# Mutating a minibinder against a DUF4365 domain-containing protein

The target was a DUF4365 domain-containing protein from Bacillota.

Target sequence: MNAKDGRLPKQLGDFGESLVAFLLGNIKGHRVAIVDHEGADIIATDRLDSKLRYAISVKSRRFKKDDASIVFDLYNQNKLRTFAREFDMIPVVAFVLIDGECQCCDIYILKLDDFKQLADDSDFCGIGNRSEGLTILNTTTKNKNNIQNSEKIDYTRLEFSNLTTDFFGKKGTL

Starting minibinder: SKRLQKAKKMLKDVIDKYIGDDDDFNIEVTDDMTEEEALAALEELKKKYPMQFMLQLVQMLLSQ

Predicted structure:
């Protein structure tokens, strides 16, 4: 294990929070704030209904061959529910699955109650209830299709491959 | 030059934020660095630290 990789988990978390805040605010038009509080990373007010307020926990993971799942454990579930209850908000989880070379990412946003409902559904492939907690399994085409097509899951894919050209004006500075 | 300043900032930010003191990557951003030199250093950074490069690039685009 490379010592530089030890710093990366925190940086991936901070990146995921910023990306979800951008997605929810700039792209989807919600009013958002990064709050960096125990239990929630982002709060948002729905752009169409200001009475709908969301407390959002963000989980980010670099996708590698052997690291194809993300767990939202009971401890973090309880912290999110506590925060959401105290501020009269809907608990939401955002999963940021980043390609190993960071060429793209998949973002899955869903209410915590919907996450539990899907995890308890034995017929729904791709989300499970495991001893460690509620788990999203992004390993097979079947799992991806189920997760990406569910009406309970707000799925967004972002492609980063052209960003160098957009930022510098030339592809890859060749 | 806008591209030069973007390239220098990108180099500084990735080194400061993700890499720090790394004996395996010792490119120094200098005042007299040409655009070609800065872009070449970014290519080396992208090859060696592709994840850190892309994380910072996205962050810089999002902050515009």
């Amino acid at each position: 294990m490379n010592a530089k990789d030890g710093r990366l988990p925190k940086q991936l978390g901070d990146f995921g929070e910023s990306l979800v805040a951008f997605l929810l605010g700039n792209i989807k038009g919600h009013r958002v704030a990064i709050v960096d509080h125990e239990g929630a990373d982002i709060i948002a007010t729905d752009r169409l209904d200001s009475k709908l307020r969301y407390a959002i926990s963000v989980k980010s993971r670099r996708f590698k061959k052997d690291d194809a799942s993300i767990v939202f454990d009971l401890y973090n579930q309880n912290k999110l529910r506590t925060f959401a209850r105290e501020f009269d908000m809907i608990p939401v989880v955002a999963f940021v699955l980043i390609d190993g070379e960071c060429q793209c990412c998949d973002i899955y946003i869903l209410k915590l109650d919907d996450f539990k409902q899907l995890a308890d559904d034995s017929d729904f492939c791709g989300i499970g209830n495991r001893s460690e907690g509620l788990t999203i399994l992004n390993t097979t085409t079947k799992n991806k299709n189920n997760i990406q097509n569910s009406e309970k899951i707000d799925y967004t894919r972002l492609e980063f491959s052209n960003l160098t050209t957009d930022f510098f004006g030339k592809k890859g500075t060749l | 030059s806008k591209r030069l300043q973007k390239a220098k900032k990108m180099l500084k930010d990735v080194i400061d934020k993700y890499i720090g003191d790394d004996d395996d990557f010792n490119i120094e951003v200098t005042d007299d660095m040409t655009e070609e030199e800065a872009l070449a250093a970014l290519e080396e950074l992208k090859k060696k630290y592709p994840m850190q490069f892309m994380l910072q690039l996205v962050q810089m685009l999002l902050s515009q």

All structures and binding outcomes here were predicted by computation, and none was measured.

## Trial 1: L39Y and M54E

L39, in the binder's second helix, only grazed target T173, while M54, in its third helix, lay against target C102 and F160. With L39Y and M54E together, the binder was predicted to bind worse, so the starting design remained the parent sequence.

The variant could not be placed reliably on the target. Burying a carboxylate beside nonpolar side chains was a plausible cost, although the bulkier tyrosine may also have mattered.

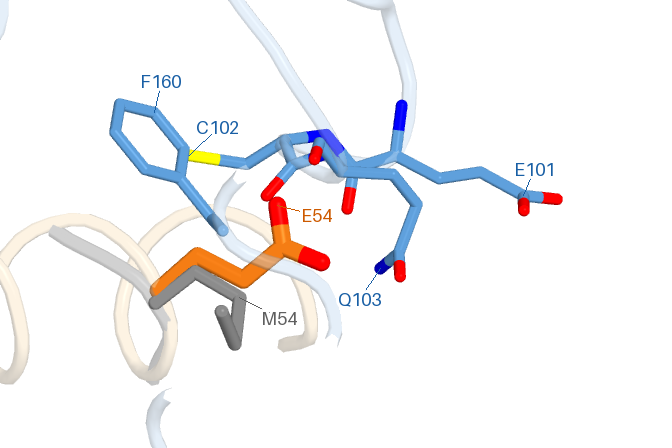
M54E overlaid on the parent's pose, with the old side chain gray, the new one orange, and target E101, C102, Q103 and F160 blue. Dashes in these pictures mark polar contacts in a single prediction; the text follows the consensus of the predictions, so the two can differ.

## Trial 2: L61I

L61I moved the branch point of a third-helix side chain that rested on target L163 and F167. Predicted binding was essentially unchanged, and the mutation was not kept. Isoleucine reached the same partners, suggesting that this hydrophobic patch could accept either shape.

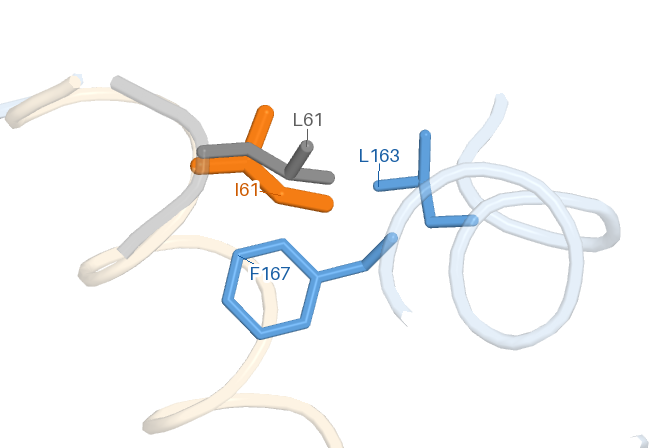
L61I beside target L163 and F167.

## Trial 3: F53I

F53I removed a third-helix aromatic ring that only brushed target T164. It was expected neither to help nor to hurt, and the parent sequence stood.

I53 met target F160, and the binder shifted. Among other changes, binder E43 gained a hydrogen bond to the backbone of target L174, while binder L42 lost contact with target F168. The gains and losses may have cancelled.

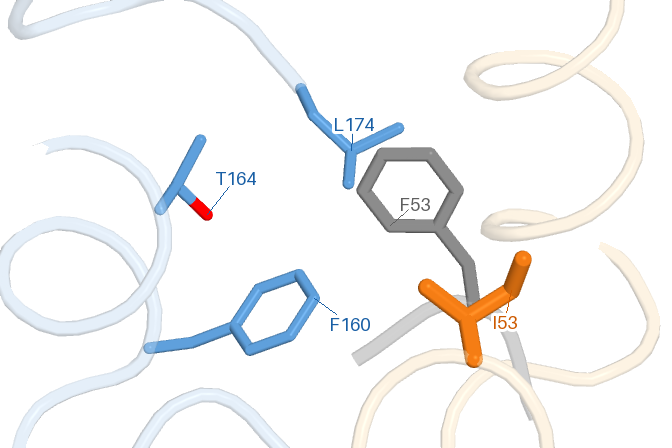
F53I with target F160, T164 and L174.

## Trial 4: L62M

Near the end of the binder's third helix, L62 leaned on target F22. L62M was predicted to strengthen binding and became part of the parent sequence.

Methionine kept the contact with target F22 and also reached S18 and L19 on the same target helix. Its longer, unbranched side chain probably followed that surface more closely than leucine could.

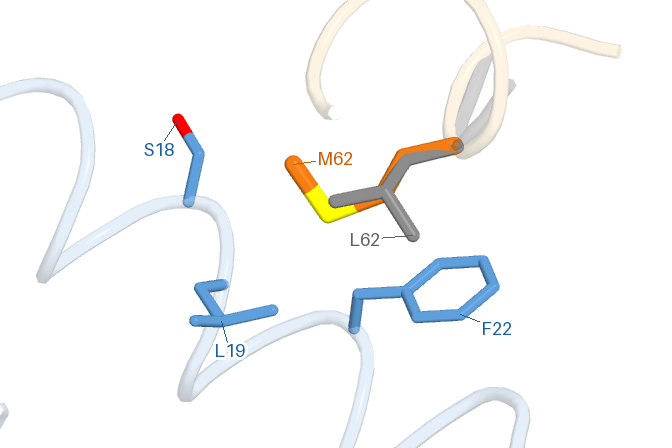
L62M against target S18, L19 and F22.

## Trial 5: L42K

L42K put a charge in the second helix, where leucine sat against target F168 and L174. This variant was predicted to bind worse and was dropped.

No dependable model of the complex emerged. Lysine's ammonium group would probably have had to shed water near two hydrophobic side chains that offered nothing in return.

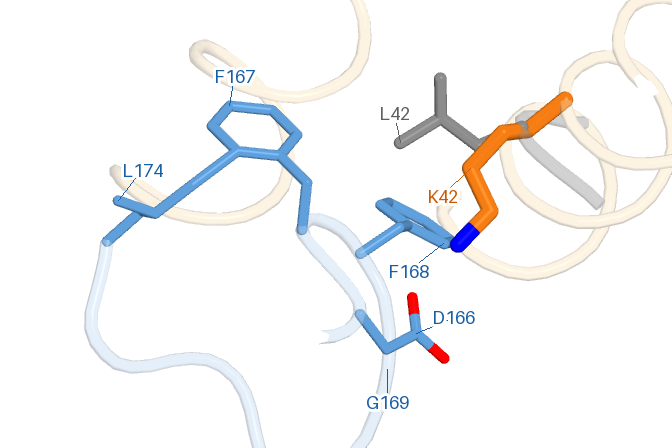
L42K near target F167, F168 and L174.

## Trial 6: R3Q and V58I

In the binder's first helix, R3 hydrogen-bonded to the backbone of target F168 and touched target K171. In the third, V58 contacted target F15, L158 and F160. The combination of R3Q and V58I was predicted to bind far better, and both mutations were carried forward.

Q3 preserved the hydrogen bond and also lay against target F168, while I58 occupied a different patch, formed by target S18, L19, F22 and L163. Binder Y18 replaced binder K17 in a backbone hydrogen bond with target Q11. Binder P50 reached target C102, and binder M51 traded target R62 and C102 for Q11. Isoleucine's extra carbon may have seated the third helix better, but this trial alone could not divide the credit.

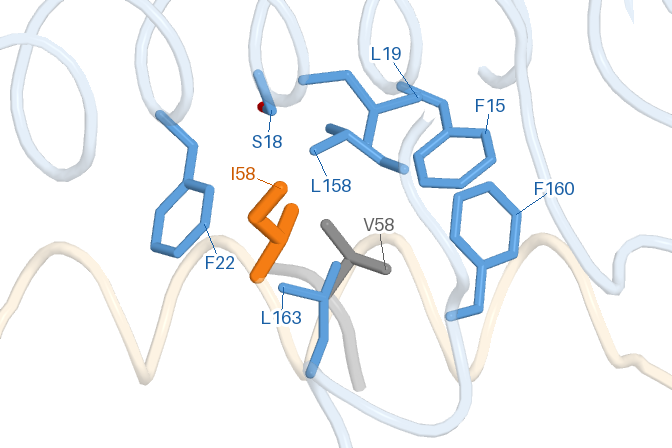
V58I among target F15, S18, L19, F22, L158, F160 and L163.

## Trial 7: L57I

L57I altered a third-helix leucine nestled among target L163, T164, F167 and F168. The swap was expected to hurt badly, so leucine stayed.

I57 lost target T164 but retained the other partners, a small difference that did not fully explain the outcome. Branching next to the backbone may have fitted poorly in such a snug site.

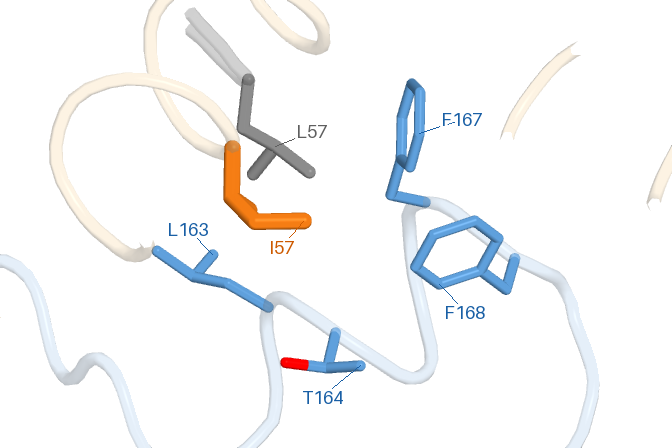
L57I with target L163, T164, F167 and F168.

## Trial 8: Y49F and M54R

Y49F removed a hydroxyl from a loop residue with no lasting target contact, and M54R replaced the methionine now lying on target F15, F160 and L163. The pair was predicted to weaken binding greatly and was discarded.

The binder's placement was too uncertain to assign contacts. As with glutamate in trial 1, a charge at position 54 seemed ill suited to its nonpolar surroundings, though neither substitution was tested alone.

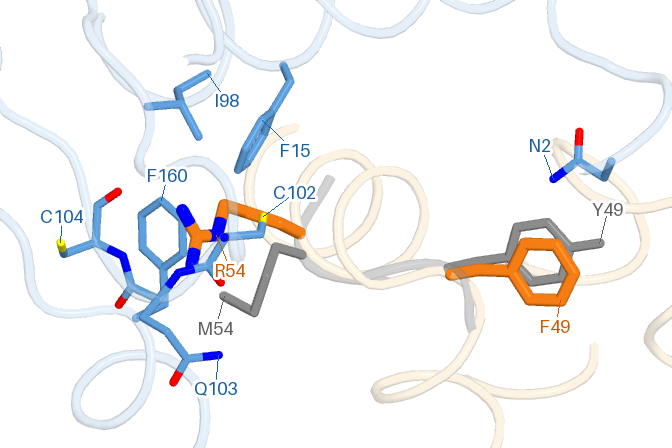
M54R and Y49F overlaid on the parent's pose, near target F15, I98, C102 and F160.

## Trial 9: V14T and M51L

Binder V14, in the first helix, had no steady partner on the target, whereas M51, in the third, touched target Q11, L12 and F15. V14T with M51L was predicted to bind about as well as the parent sequence, which was retained.

T14 stayed off the interface, L51 kept methionine's partners, and binder L55 picked up target Q11. Leucine apparently supplied enough hydrophobic surface to stand in here.

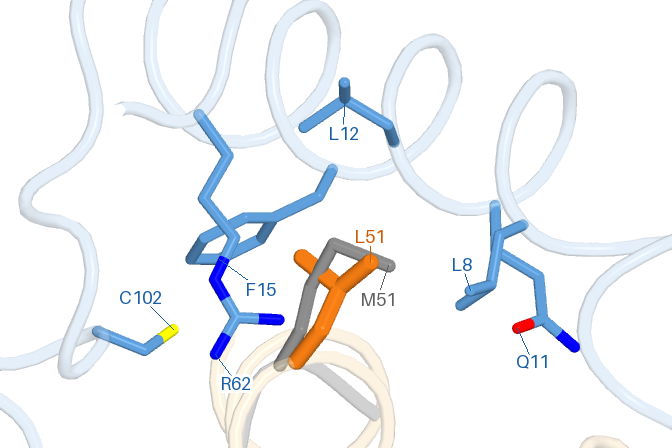
M51L near target L8, Q11, L12 and F15.

## Trial 10: M62L

M62L restored the starting leucine where methionine now contacted target S18, A21 and F22. The reversion was predicted to bind far worse, and M62 was kept.

Leucine touched the same residues, although binder Y18 lost its backbone hydrogen bond with target Q11. The local contacts therefore did not explain the drop, but the result agreed with trial 4 in suggesting that flexible methionine fitted this surface better.

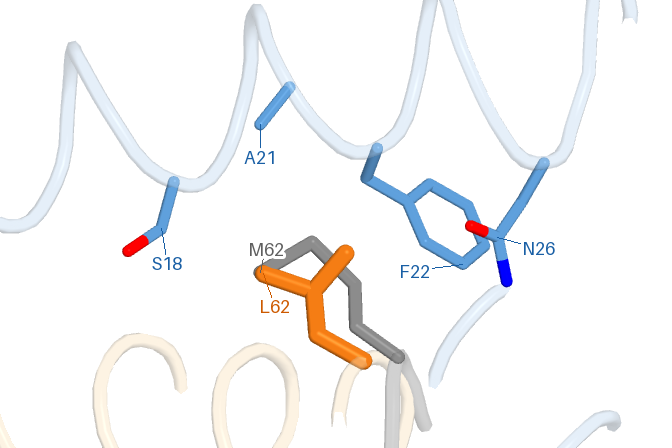
M62L beside target S18, A21, F22 and N26.

## Trial 11: I58H and M62L

I58H placed an imidazole where isoleucine met target S18, L19, F22 and L163, while M62L again changed the residue over target S18, A21 and F22. Together they were expected to hurt severely, and neither was adopted.

No trustworthy binding pose was found. M62L alone had already been very costly, so histidine's share was unclear, though a polar ring seemed a poor match for this largely hydrophobic patch.

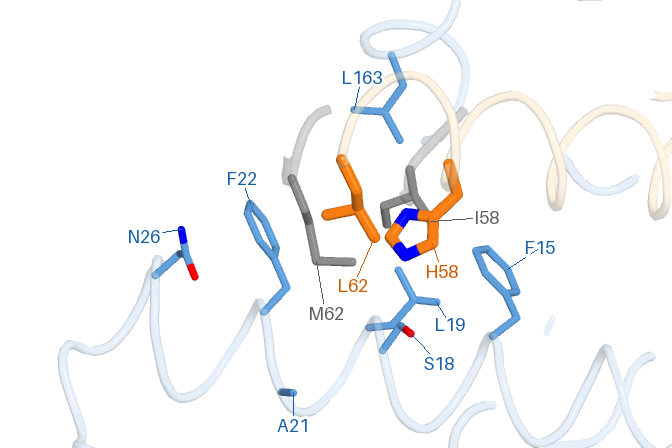
I58H and M62L with target S18, L19, A21, F22 and L163.

## Trial 12: K46Y and M60I

K46, in the binder's second helix, skimmed target T164 and L174, and M60, in the third, rested on target F167. K46Y plus M60I was predicted to weaken binding sharply, leaving the parent sequence unchanged.

Without a reliable complex, the cause remained open. Tyrosine might have crowded the interface, or β-branched isoleucine might have sat badly against target F167.

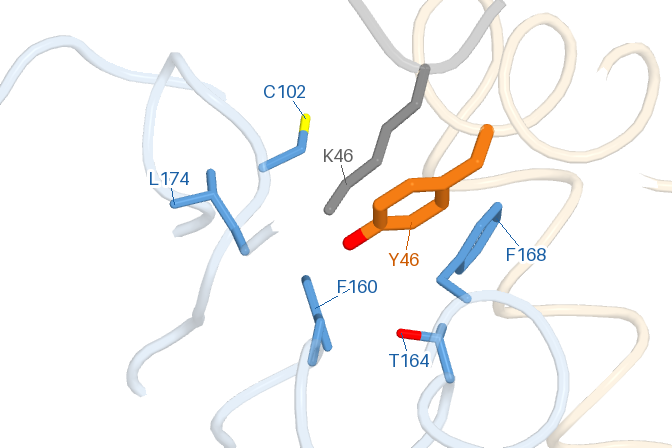
K46Y near target F160, T164, F168 and L174.

## Trial 13: M54N and L61K

M54N and L61K made two third-helix positions polar. M54 had covered target F15, F160 and L163, and L61 had touched target F22, L163, D166 and F167. The variant was predicted to bind far worse and was set aside.

In a shifted pose, N54 hydrogen-bonded to the backbone of target E101 and touched target C102, while K61 formed a salt bridge with target D166. These polar interactions probably could not repay the lost hydrophobic burial, though the cost of each mutation was unresolved.

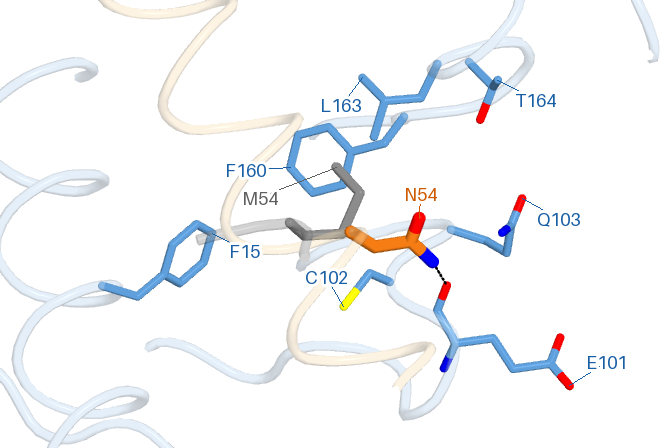
M54N with target F15, E101, C102, F160 and L163.

## Trial 14: I58V

I58V trimmed one carbon from the side chain contacting target S18, L19, F22 and L163, leaving binder Q3 in place. It was predicted to weaken binding greatly, so isoleucine remained.

V58 kept target L163 but otherwise fell back onto target F15 and F160. The contacts that binder Y18, P50 and M51 had gained in trial 6 disappeared. This single reversion indicated that I58 was important to that earlier gain, probably by setting how the helix lay on the target.

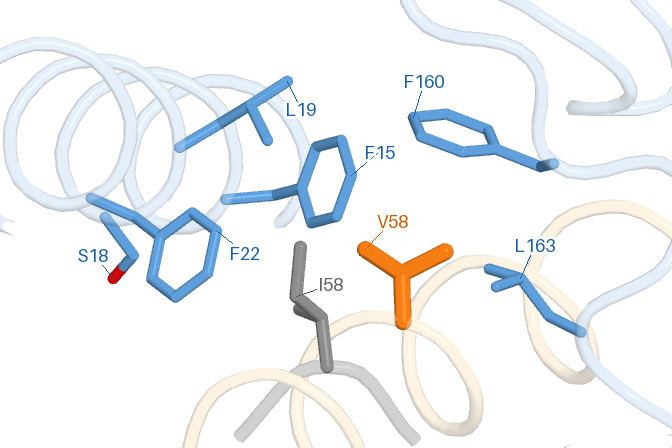
I58V among target F15, S18, L19, F22, F160 and L163.

## Trial 15: T30D and I58V

T30D changed a binder loop residue with no persistent target contact, and I58V again shortened the side chain against target S18, L19, F22 and L163. The pair was expected to hurt a great deal and was not kept.

D30 found no partner, while V58 settled on target F15 and F160, with the same losses at binder Y18, P50 and M51. Given trial 14, valine was probably sufficient to explain the result.

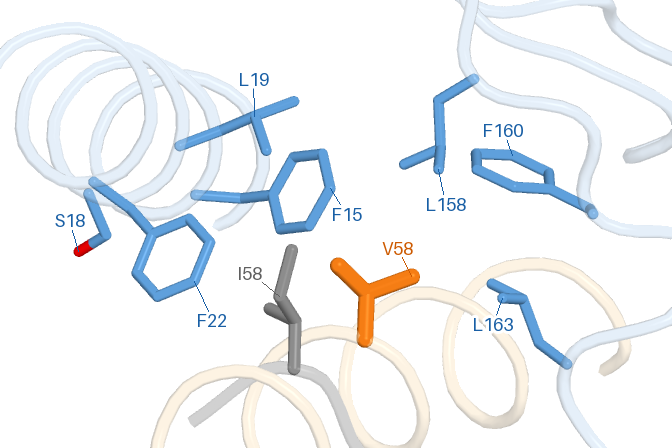
I58V with target F15, S18, L19, F22, L158, F160 and L163.

## Trial 16: E43T and Y49H

E43T shortened a second-helix residue lying against target T173 and L174, and Y49H changed a loop residue without a stable target contact. Predicted binding stayed about level, and the parent sequence was retained.

T43 only grazed glutamate's partners, H49 remained unengaged, and binder Y18 lost its backbone hydrogen bond with target Q11. Neither the close packing at position 43 nor that bond therefore seemed essential.

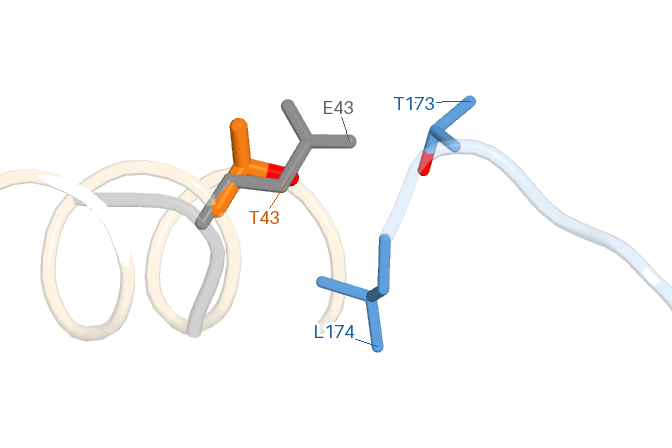
E43T beside target T173 and L174.

## The final design and what the predictions favored

The best design was the trial 6 variant, carrying R3Q, V58I and L62M. It was predicted to bind far better than the start, with a confidently modelled interface.

Final sequence: SKQLQKAKKMLKDVIDKYIGDDDDFNIEVTDDMTEEEALAALEELKKKYPMQFMLQLIQMLMSQ

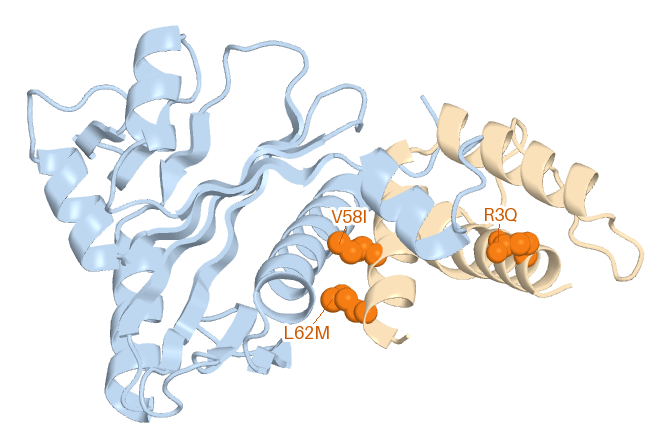
The final complex, with the target pale blue, the binder pale orange and the side chains that differ from the start as orange spheres.

The predictions favored a hydrophobic third helix, with binder M51, M54, L55, L57, I58, M60, L61 and M62 covering the target surface around F15, F22, F160, L163 and F167. Binder L42 extended this face onto target F168 and L174. Alongside it, binder Q3 and K6 hydrogen-bonded to the target backbone at F168 and F167, and binder Q52 and Q59 to target Q11 and S18, respectively. The separate value of R3Q was never established.

Shape mattered most clearly at three binder positions, where the predictions preferred leucine to isoleucine at 57, isoleucine to valine at 58, and methionine to leucine at 62. Positions 51, 53 and 61 tolerated the hydrophobic swaps tried. The predictions argued against lysine at 42 and, on the less direct evidence of paired mutations, against polar or charged residues at 54 and 61, even when these offered a new hydrogen bond or salt bridge.